# Designing a minibinder for a DUF5615 domain-containing protein

The target is a bacterial DUF5615 domain-containing protein.

Target sequence: MKLYLDADLSPRIAAALRARGVDTASAHEVGMARASDPEQLAFAAREARCLVTADVRHFRTLGVEAVREQRPHAGIILSSPRFRGAIGAIVGALARVAPRYPGGLGEYDVIYLTREPAR

Starting binder: MSETKKKLLEYVKEQLENVLPLMYGRSDPAAGPGRIIQMLNEIIKVLESDKSLEEVLKEIKEIIKKF

The predicted pose of the binder on its target:
């Protein structure tokens, strides 16, 4: 699974994930930090990267809109408020989830990031 | 498009809307409606085509077998 971190997540998360062998890009690193949420989702989709975001409400709405408009993407991972400020926890959770789905998520999939490993 | 294709398209779109509330609250995509959504959208695309009703129904059967 290749990842794309939305502008609301620190680029330090992307650097830490790459150090763990997870192919990760950040909106800040690719000059997309000022792009709109729809533009970031479209960019991630073109790059075959699963989008990771802390903006749960807006990307839930965009997930529904993608289904209705038949605009597939490479998946969305929602980082809930319980992860706020927890860079290490976000890195750890993404490092567990990425190898679990080596082919990535489905073209309309939206999932929540969890602190605990899936059993 | 035939009237039968139009009614079937409306019905499938209604089923898609009924499953949308199930998209969230999951950490495992296999537990979510993602496969059902993908299947319904593939069916919608075939129904929106200019193919005959007979050909559309044949393609829908193949889509359902895939899921």
């Amino acid at each position: 699974m290749k990842l794309y971190l939305d502008a609301d997540l620190s680029p330090r998360i992307a650097a830490a994930l790459r150090a763990r062998g997870v192919d990760t890009a950040s909106a800040h690193e690719v000059g997309m930090a000022r792009a709109s949420d729809p533009e970031q989702l479209a960019f991630a989709a073109r790059e075959a990267r699963c989008l990771v975001t802390a903006d749960v409400r807006h990307f839930r709405t965009l997930g529904v809109e993608a289904v209705r408009e038949q605009r597939p993407h490479a998946g969305i991972i929602l980082s809930s408020p319980r992860f706020r400020g927890a860079i290490g926890a976000i890195v750890g959770a993404l490092a567990r989830v990425a190898p679990r789905y080596p082919g990535g998520l489905g073209e309309y999939d939206v999932i929540y990031l969890t602190r605990e490993p899936a059993r | 498009m035939s009237e039968t294709k139009k009614k079937l398209l409306e019905y499938v779109k209604e089923q898609l809307e009924n499953v949308l509330p199930l998209m969230y609250g999951r950490s495992d995509p296999a537990a979510g409606p993602g496969r059902i959504i993908q299947m319904l959208n593939e069916i919608i695309k075939v129904l929106e085509s200019d193919k005959s009703l007979e050909e559309v129904l044949k393609e829908i059967k193949e889509i359902i077998k895939k899921f």

All structures and binding outcomes here are predictions drawn from computer-modelled interfaces, not measurements.

## The second helix and the connecting loop

Problem: Is the Q38S mutant an improvement over the starting binder, our first reference?

Solution: Yes, a large predicted improvement. Gln38, in the binder's second helix, rests against the target's Glu107, whereas serine hydrogen-bonds to it. The short hydroxyl side chain may suit this carboxylate better than a long, flexible amide. Binder Met23 also gains contact with target Gly63. This mutant becomes the reference.

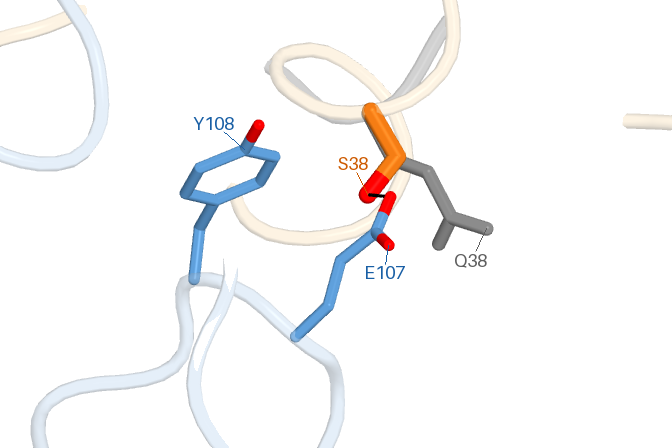
Q38S beside target Glu107 and Tyr108, with the old side chain gray, the new one orange and target residues blue. Each close-up shows one of several predicted models, with close polar atoms joined by dashes; the text goes by what most predictions agree on, which may be fewer bonds.

Problem: Does Y24H raise, lower or preserve binding?

Solution: It is predicted to preserve it. Tyr24, in the binder's loop, lies against target Arg60 and Val64. Histidine keeps only Arg60, while binder Met23 shifts from target Gly63 to Val64, perhaps compensating for the smaller ring. The reference is unchanged.

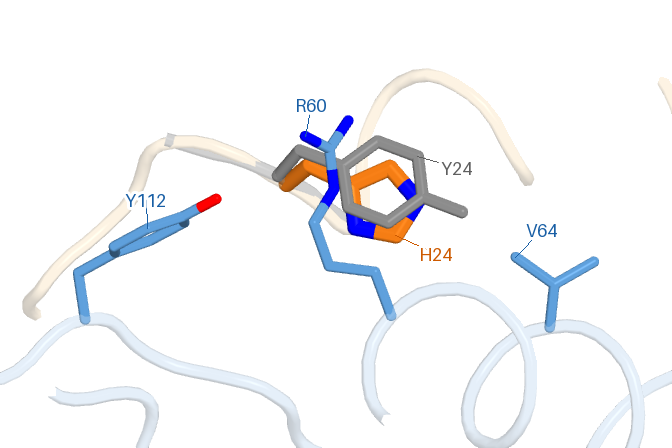
Y24H with target Arg60, Val64 and Tyr112.

Problem: What happens to binding when the binder carries N41L?

Solution: Predicted binding deteriorates sharply. Asn41, in the binder's second helix, hydrogen-bonds to the target's Tyr108 and the backbone of its Val67. Leucine touches both but has no polar group to bond with, which probably explains the cost. The bond from binder Ser38 to target Glu107 also disappears. Asn41 stays.

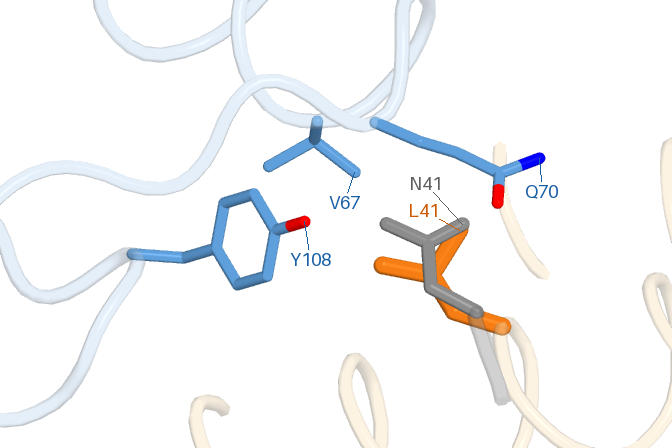
N41L with target Val67, Gln70 and Tyr108.

Problem: Which binds more tightly, the reference or a mutant carrying S27A and E48H?

Solution: The reference, by a wide predicted margin. At binder loop position 27, serine and alanine alike only graze target Tyr101, Ile111, Tyr112 and Thr114. In the second helix, Glu48 brushes target Gln70, while histidine finds no lasting partner. These faint contacts do not explain the drop, and neither swap can be blamed alone. Both are discarded.

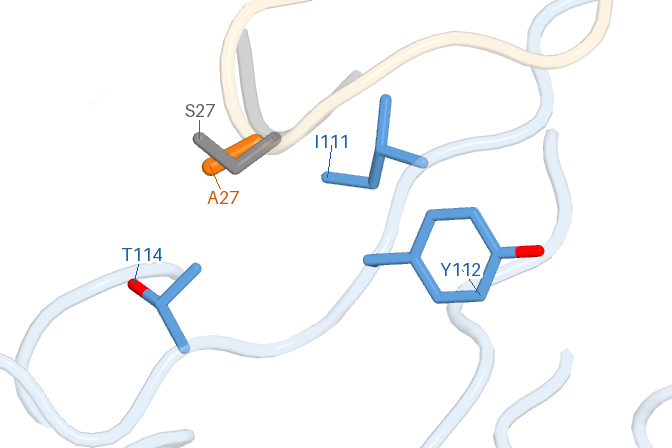
S27A with target Ile111, Tyr112 and Thr114.

## The first helix and the loop

Problem: Is binding lost with L16R and Y24D together?

Solution: No, the model predicts a gain. In the binder's first helix, Arg16 keeps leucine's contact with target Val67 and also reaches Arg68. In the loop, Asp24 gives up tyrosine's contact with target Val64 but forms a salt bridge with Arg60, pairing opposite charges. Binder Glu48 also gains a hydrogen bond to target Gln70. Either swap could be responsible, and both enter the reference.

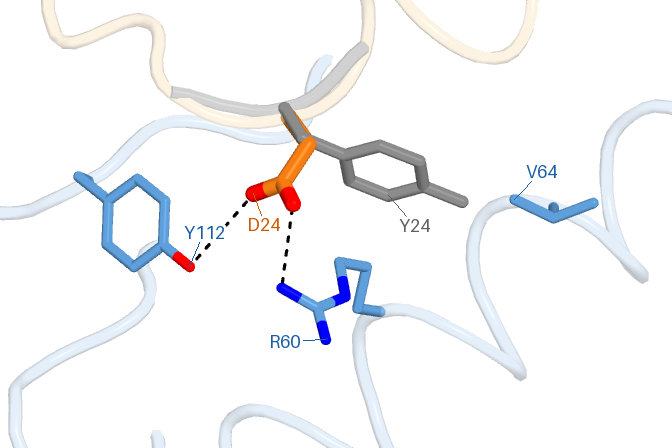
Y24D with target Arg60, Val64 and Tyr112.

Problem: Does the mutant carrying D28G and A30V improve on the reference?

Solution: No, it is a predicted step backward. Glycine removes the hydrogen bond from binder Asp28 to target Tyr101, while loop position 30 has no stable contact before or after. Among other changes, the backbone bond between binder Arg26 and target Tyr112 goes, as does binder Pro29's contact with target Leu105. The loop may be loosening, though the swaps' effects cannot be separated. Neither is kept.

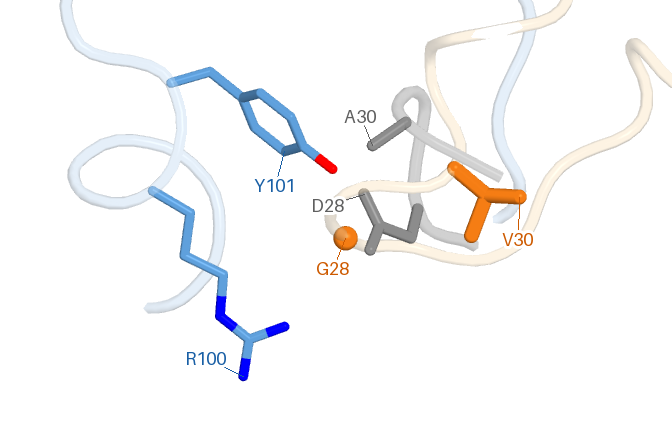
D28G and A30V with target Arg100 and Tyr101.

Problem: Does R16H strengthen binding, weaken it or leave it alone?

Solution: It is expected to weaken it greatly. Binder Arg16 lies along target Val67 and Arg68, a span that the shorter, mostly neutral histidine may not cover. The mutant cannot be placed reliably on the target, however, so its contacts are unknown. Arg16 stays.

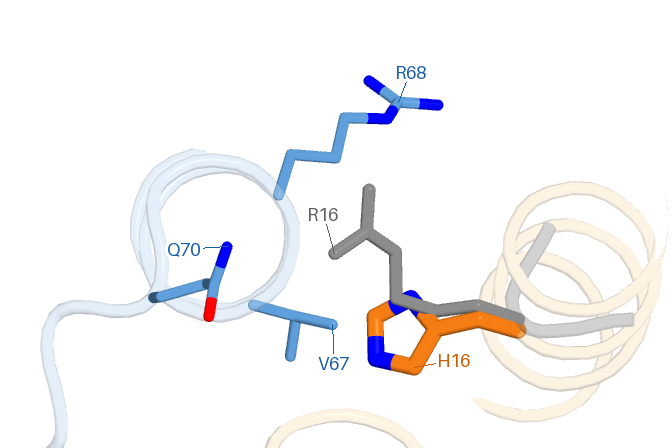
R16H laid onto the reference's pose, with target Val67, Arg68 and Gln70.

## The second helix opposite target Gln70

Problem: What happens to binding with N41V?

Solution: It declines in the model. Valine still touches target Gln70 and Tyr108, but asparagine's hydrogen bonds to Tyr108 and the Val67 backbone are gone. Binder Pro29 and Ser38 also lose touch with target Asp109 and Glu107, respectively. As with leucine, hydrophobic contact seems a poor substitute for the amide's bonds, and Asn41 remains.

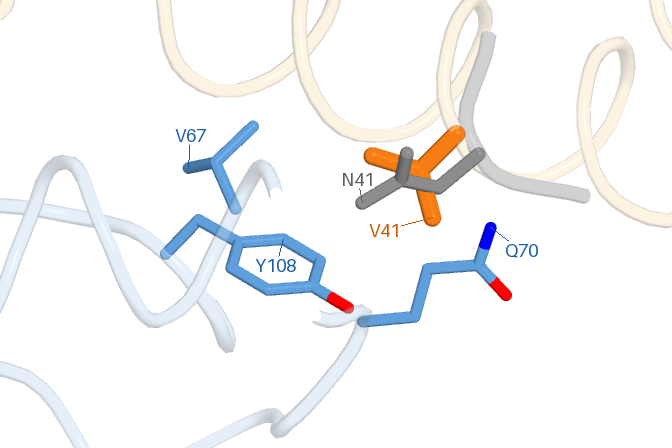
N41V with target Val67, Gln70 and Tyr108.

Problem: Compare the I44T mutant with the reference: which binds more tightly?

Solution: The reference is predicted to, by far. Both side chains merely skim target Gln70, so direct contact offers no explanation. Farther away, binder Asp24, Arg26 and Asp28 lose their polar links to target Arg60, Tyr112 and Tyr101, respectively. Isoleucine may support the binder's own fold better than the smaller, polar threonine, and it stays.

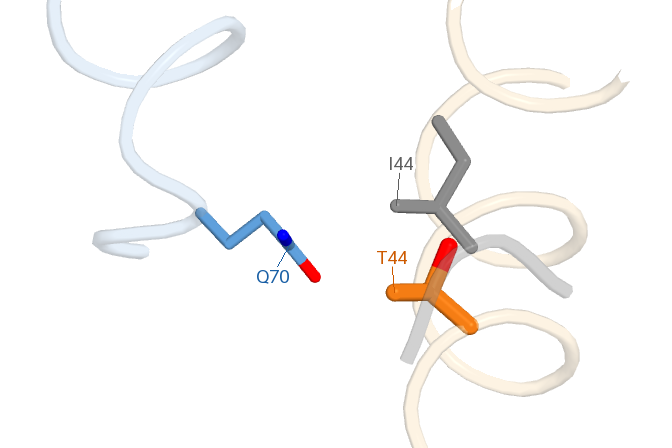
I44T with target Gln70.

Problem: Is binding lost with E48Q?

Solution: No, predicted binding is preserved. Binder Glu48 hydrogen-bonds to target Gln70, which the neutral glutamine hardly reaches, and binder Ser38 loses contact with target Glu107. The bond from position 48 appears to add little. The reference keeps Glu48.

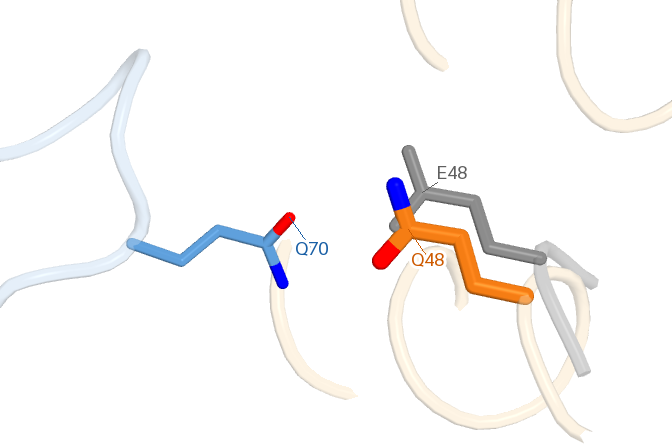
E48Q with target Gln70.

Problem: Is the K45N mutant an improvement over the reference?

Solution: No, it is computed to be on par. Binder Lys45 leans on target Gln70, and asparagine hydrogen-bonds to it instead. Meanwhile binder Glu48 loses its own bond to Gln70, and Ser38 its contact with target Glu107. One bond may simply replace another. Lys45 stays.

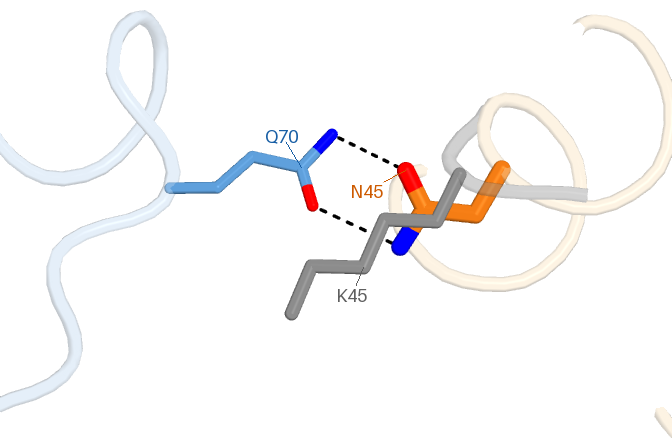
K45N with target Gln70.

## The loop along the target's strand

Problem: Does G25D raise, lower or preserve binding?

Solution: It lowers predicted binding steeply. Binder Gly25 makes only glancing contact with target Tyr112, and the mutant yields no trustworthy arrangement to inspect. Glycine allows backbone angles that other residues resist, so the loop may need it to turn, but that is conjecture. Gly25 is retained.

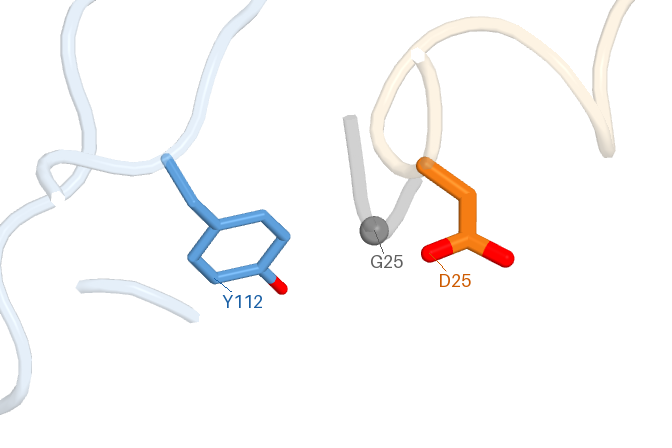
G25D with target Tyr112.

Problem: What happens when the binder carries P29A?

Solution: Binding is expected to deteriorate. The ring of binder Pro29 nestles among target Tyr101, Leu105, Asp109 and Ile111. Alanine trades all this for a backbone hydrogen bond to target Arg100. The binder also loses the bonds from Arg26 and Asp28 to the target, and Met23's contact with target Val67. Proline probably both fills this patch and stiffens the loop, and it stays.

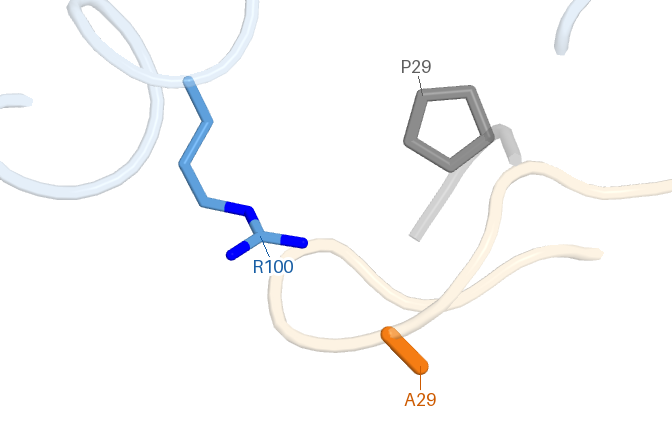
P29A with target Arg100, the old binder laid onto the new pose.

## The helices around target Val67 and Gln70

Problem: Which holds the target more tightly, the R16K mutant or the reference?

Solution: The reference, with a large predicted lead. Lysine touches target Val67 and even hydrogen-bonds to its backbone, but lacks arginine's contact with target Arg68. The bond between binder Glu48 and target Gln70 also goes. Positive charge alone seems insufficient, and arginine's length or flat guanidinium group may matter. Arg16 remains.

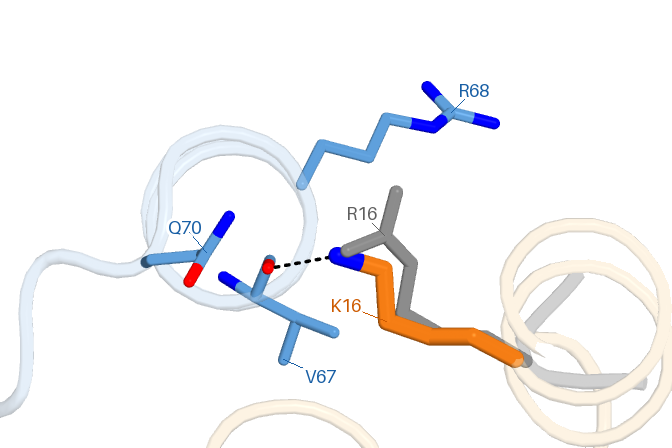
R16K with target Val67, Arg68 and Gln70.

Problem: Is binding lost with M23F?

Solution: No, it is predicted to improve. At the end of the binder's first helix, Met23 contacts target Gly63 and Val67. Phenylalanine instead settles against target Tyr108, Asp109 and Val110, where its broad, rigid ring plausibly covers nonpolar surface well. Binder Leu20 loses contact with target Arg68 but gains a backbone hydrogen bond to Arg60. This mutant becomes the reference.

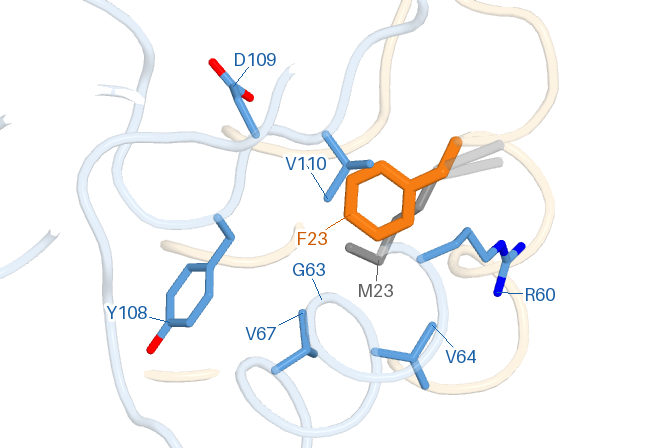
M23F with target Arg60, Gly63, Val64, Val67, Tyr108, Asp109 and Val110.

Problem: Does K45Y improve on this reference?

Solution: No, the prediction is a long step backward. Binder Lys45 lies against target Gln70, but the tyrosine mutant has no dependable modelled position. Since asparagine is tolerated here in an earlier reference, the ring's bulk is a likelier cause than the lost charge, although no contacts confirm this. Lys45 is kept.

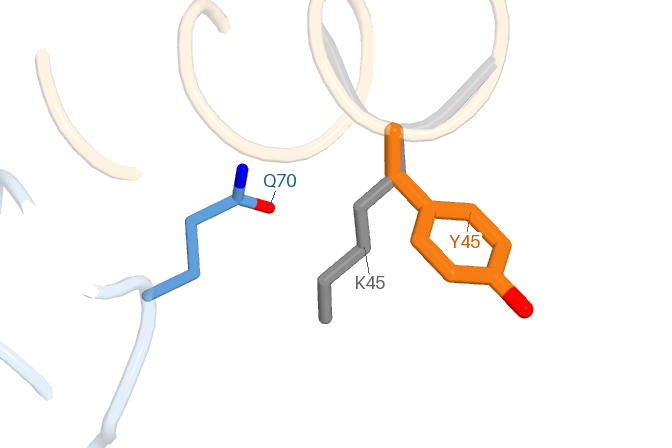
K45Y laid onto the reference's pose, with target Gln70.

## The loop beside target Tyr101

Problem: Does P29V increase, reduce or maintain binding?

Solution: It greatly reduces modelled binding. Binder Pro29 touches target Tyr101, Leu105 and Ile111, while valine reaches only Ile111. Binder Phe23 also loses target Tyr108 and Asp109, and Leu20 its bond to target Arg60. Together with the alanine result, this suggests that the site favors proline's ring shape over a merely nonpolar side chain. Pro29 stays.

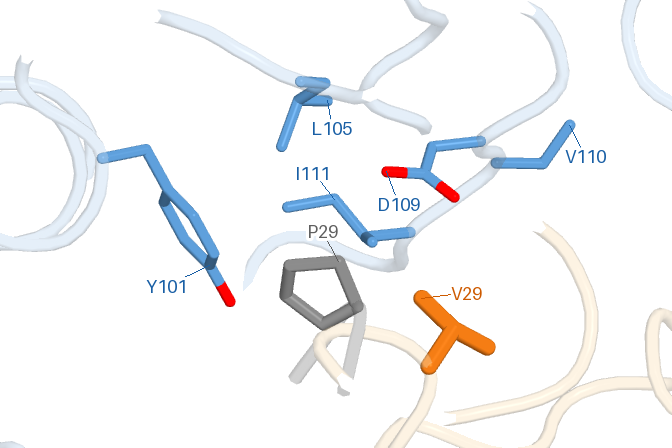
P29V with target Tyr101, Leu105, Asp109, Val110 and Ile111.

Problem: What becomes of binding with D28S?

Solution: It falls sharply in the prediction. In this reference, binder Asp28 only brushes target Tyr101 and Ile111, and serine makes no persistent contact, a difference too small to explain the result. Binder Phe23 moves from target Tyr108 and Asp109 toward Val64, and Leu20 loses its bond to target Arg60. Aspartate may therefore act indirectly, by shaping the loop. The swap is dropped.

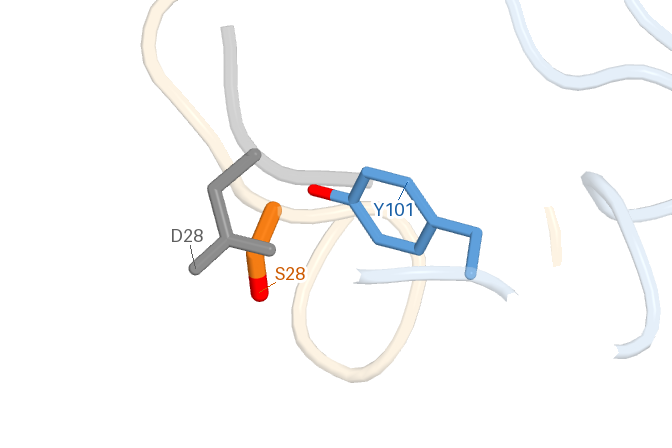
D28S with target Tyr101.

## The whole interface

The best design overall is the M23F mutant, which also carries Q38S, L16R and Y24D. It is predicted to bind far better than the start, and its interface is modelled with confidence.

Final binder: MSETKKKLLEYVKEQRENVLPLFDGRSDPAAGPGRIISMLNEIIKVLESDKSLEEVLKEIKEIIKKF

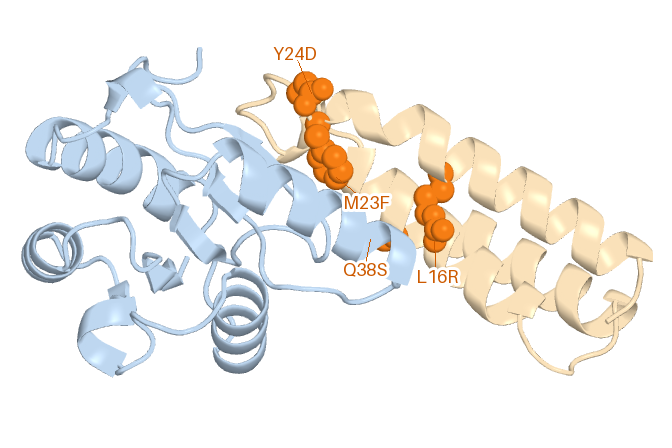
The final complex, with the target pale blue, the binder pale orange and the side chains changed by L16R, M23F, Y24D and Q38S as orange spheres.

The predictions favor a binder that covers the target's Val67 and Tyr108 and surrounds that packing with polar links. Binder Arg16, Leu20 and Ile37 gather on Val67, while Ile37 and the aromatic Phe23 meet Tyr108. Binder position 41 favors an amide that can hydrogen-bond to both, and position 38 a small hydroxyl facing target Glu107. The binder's acidic Glu17 and Asp24 pair with target Arg68 and Arg60, though neither salt bridge is tested alone.

In the binder's loop, the models favor Pro29 against target Tyr101, Leu105 and Ile111, and the Arg26 backbone bonded to target Tyr112. Binder positions 45 and 48 tolerate the amides tried there.

The predictions argue against giving the binder hydrophobic residues at 41, histidine or lysine at 16, alanine or valine at 29, or tyrosine at 45. They also favor keeping its Gly25, Asp28 and Ile44, which scarcely touch the target yet are costly to replace.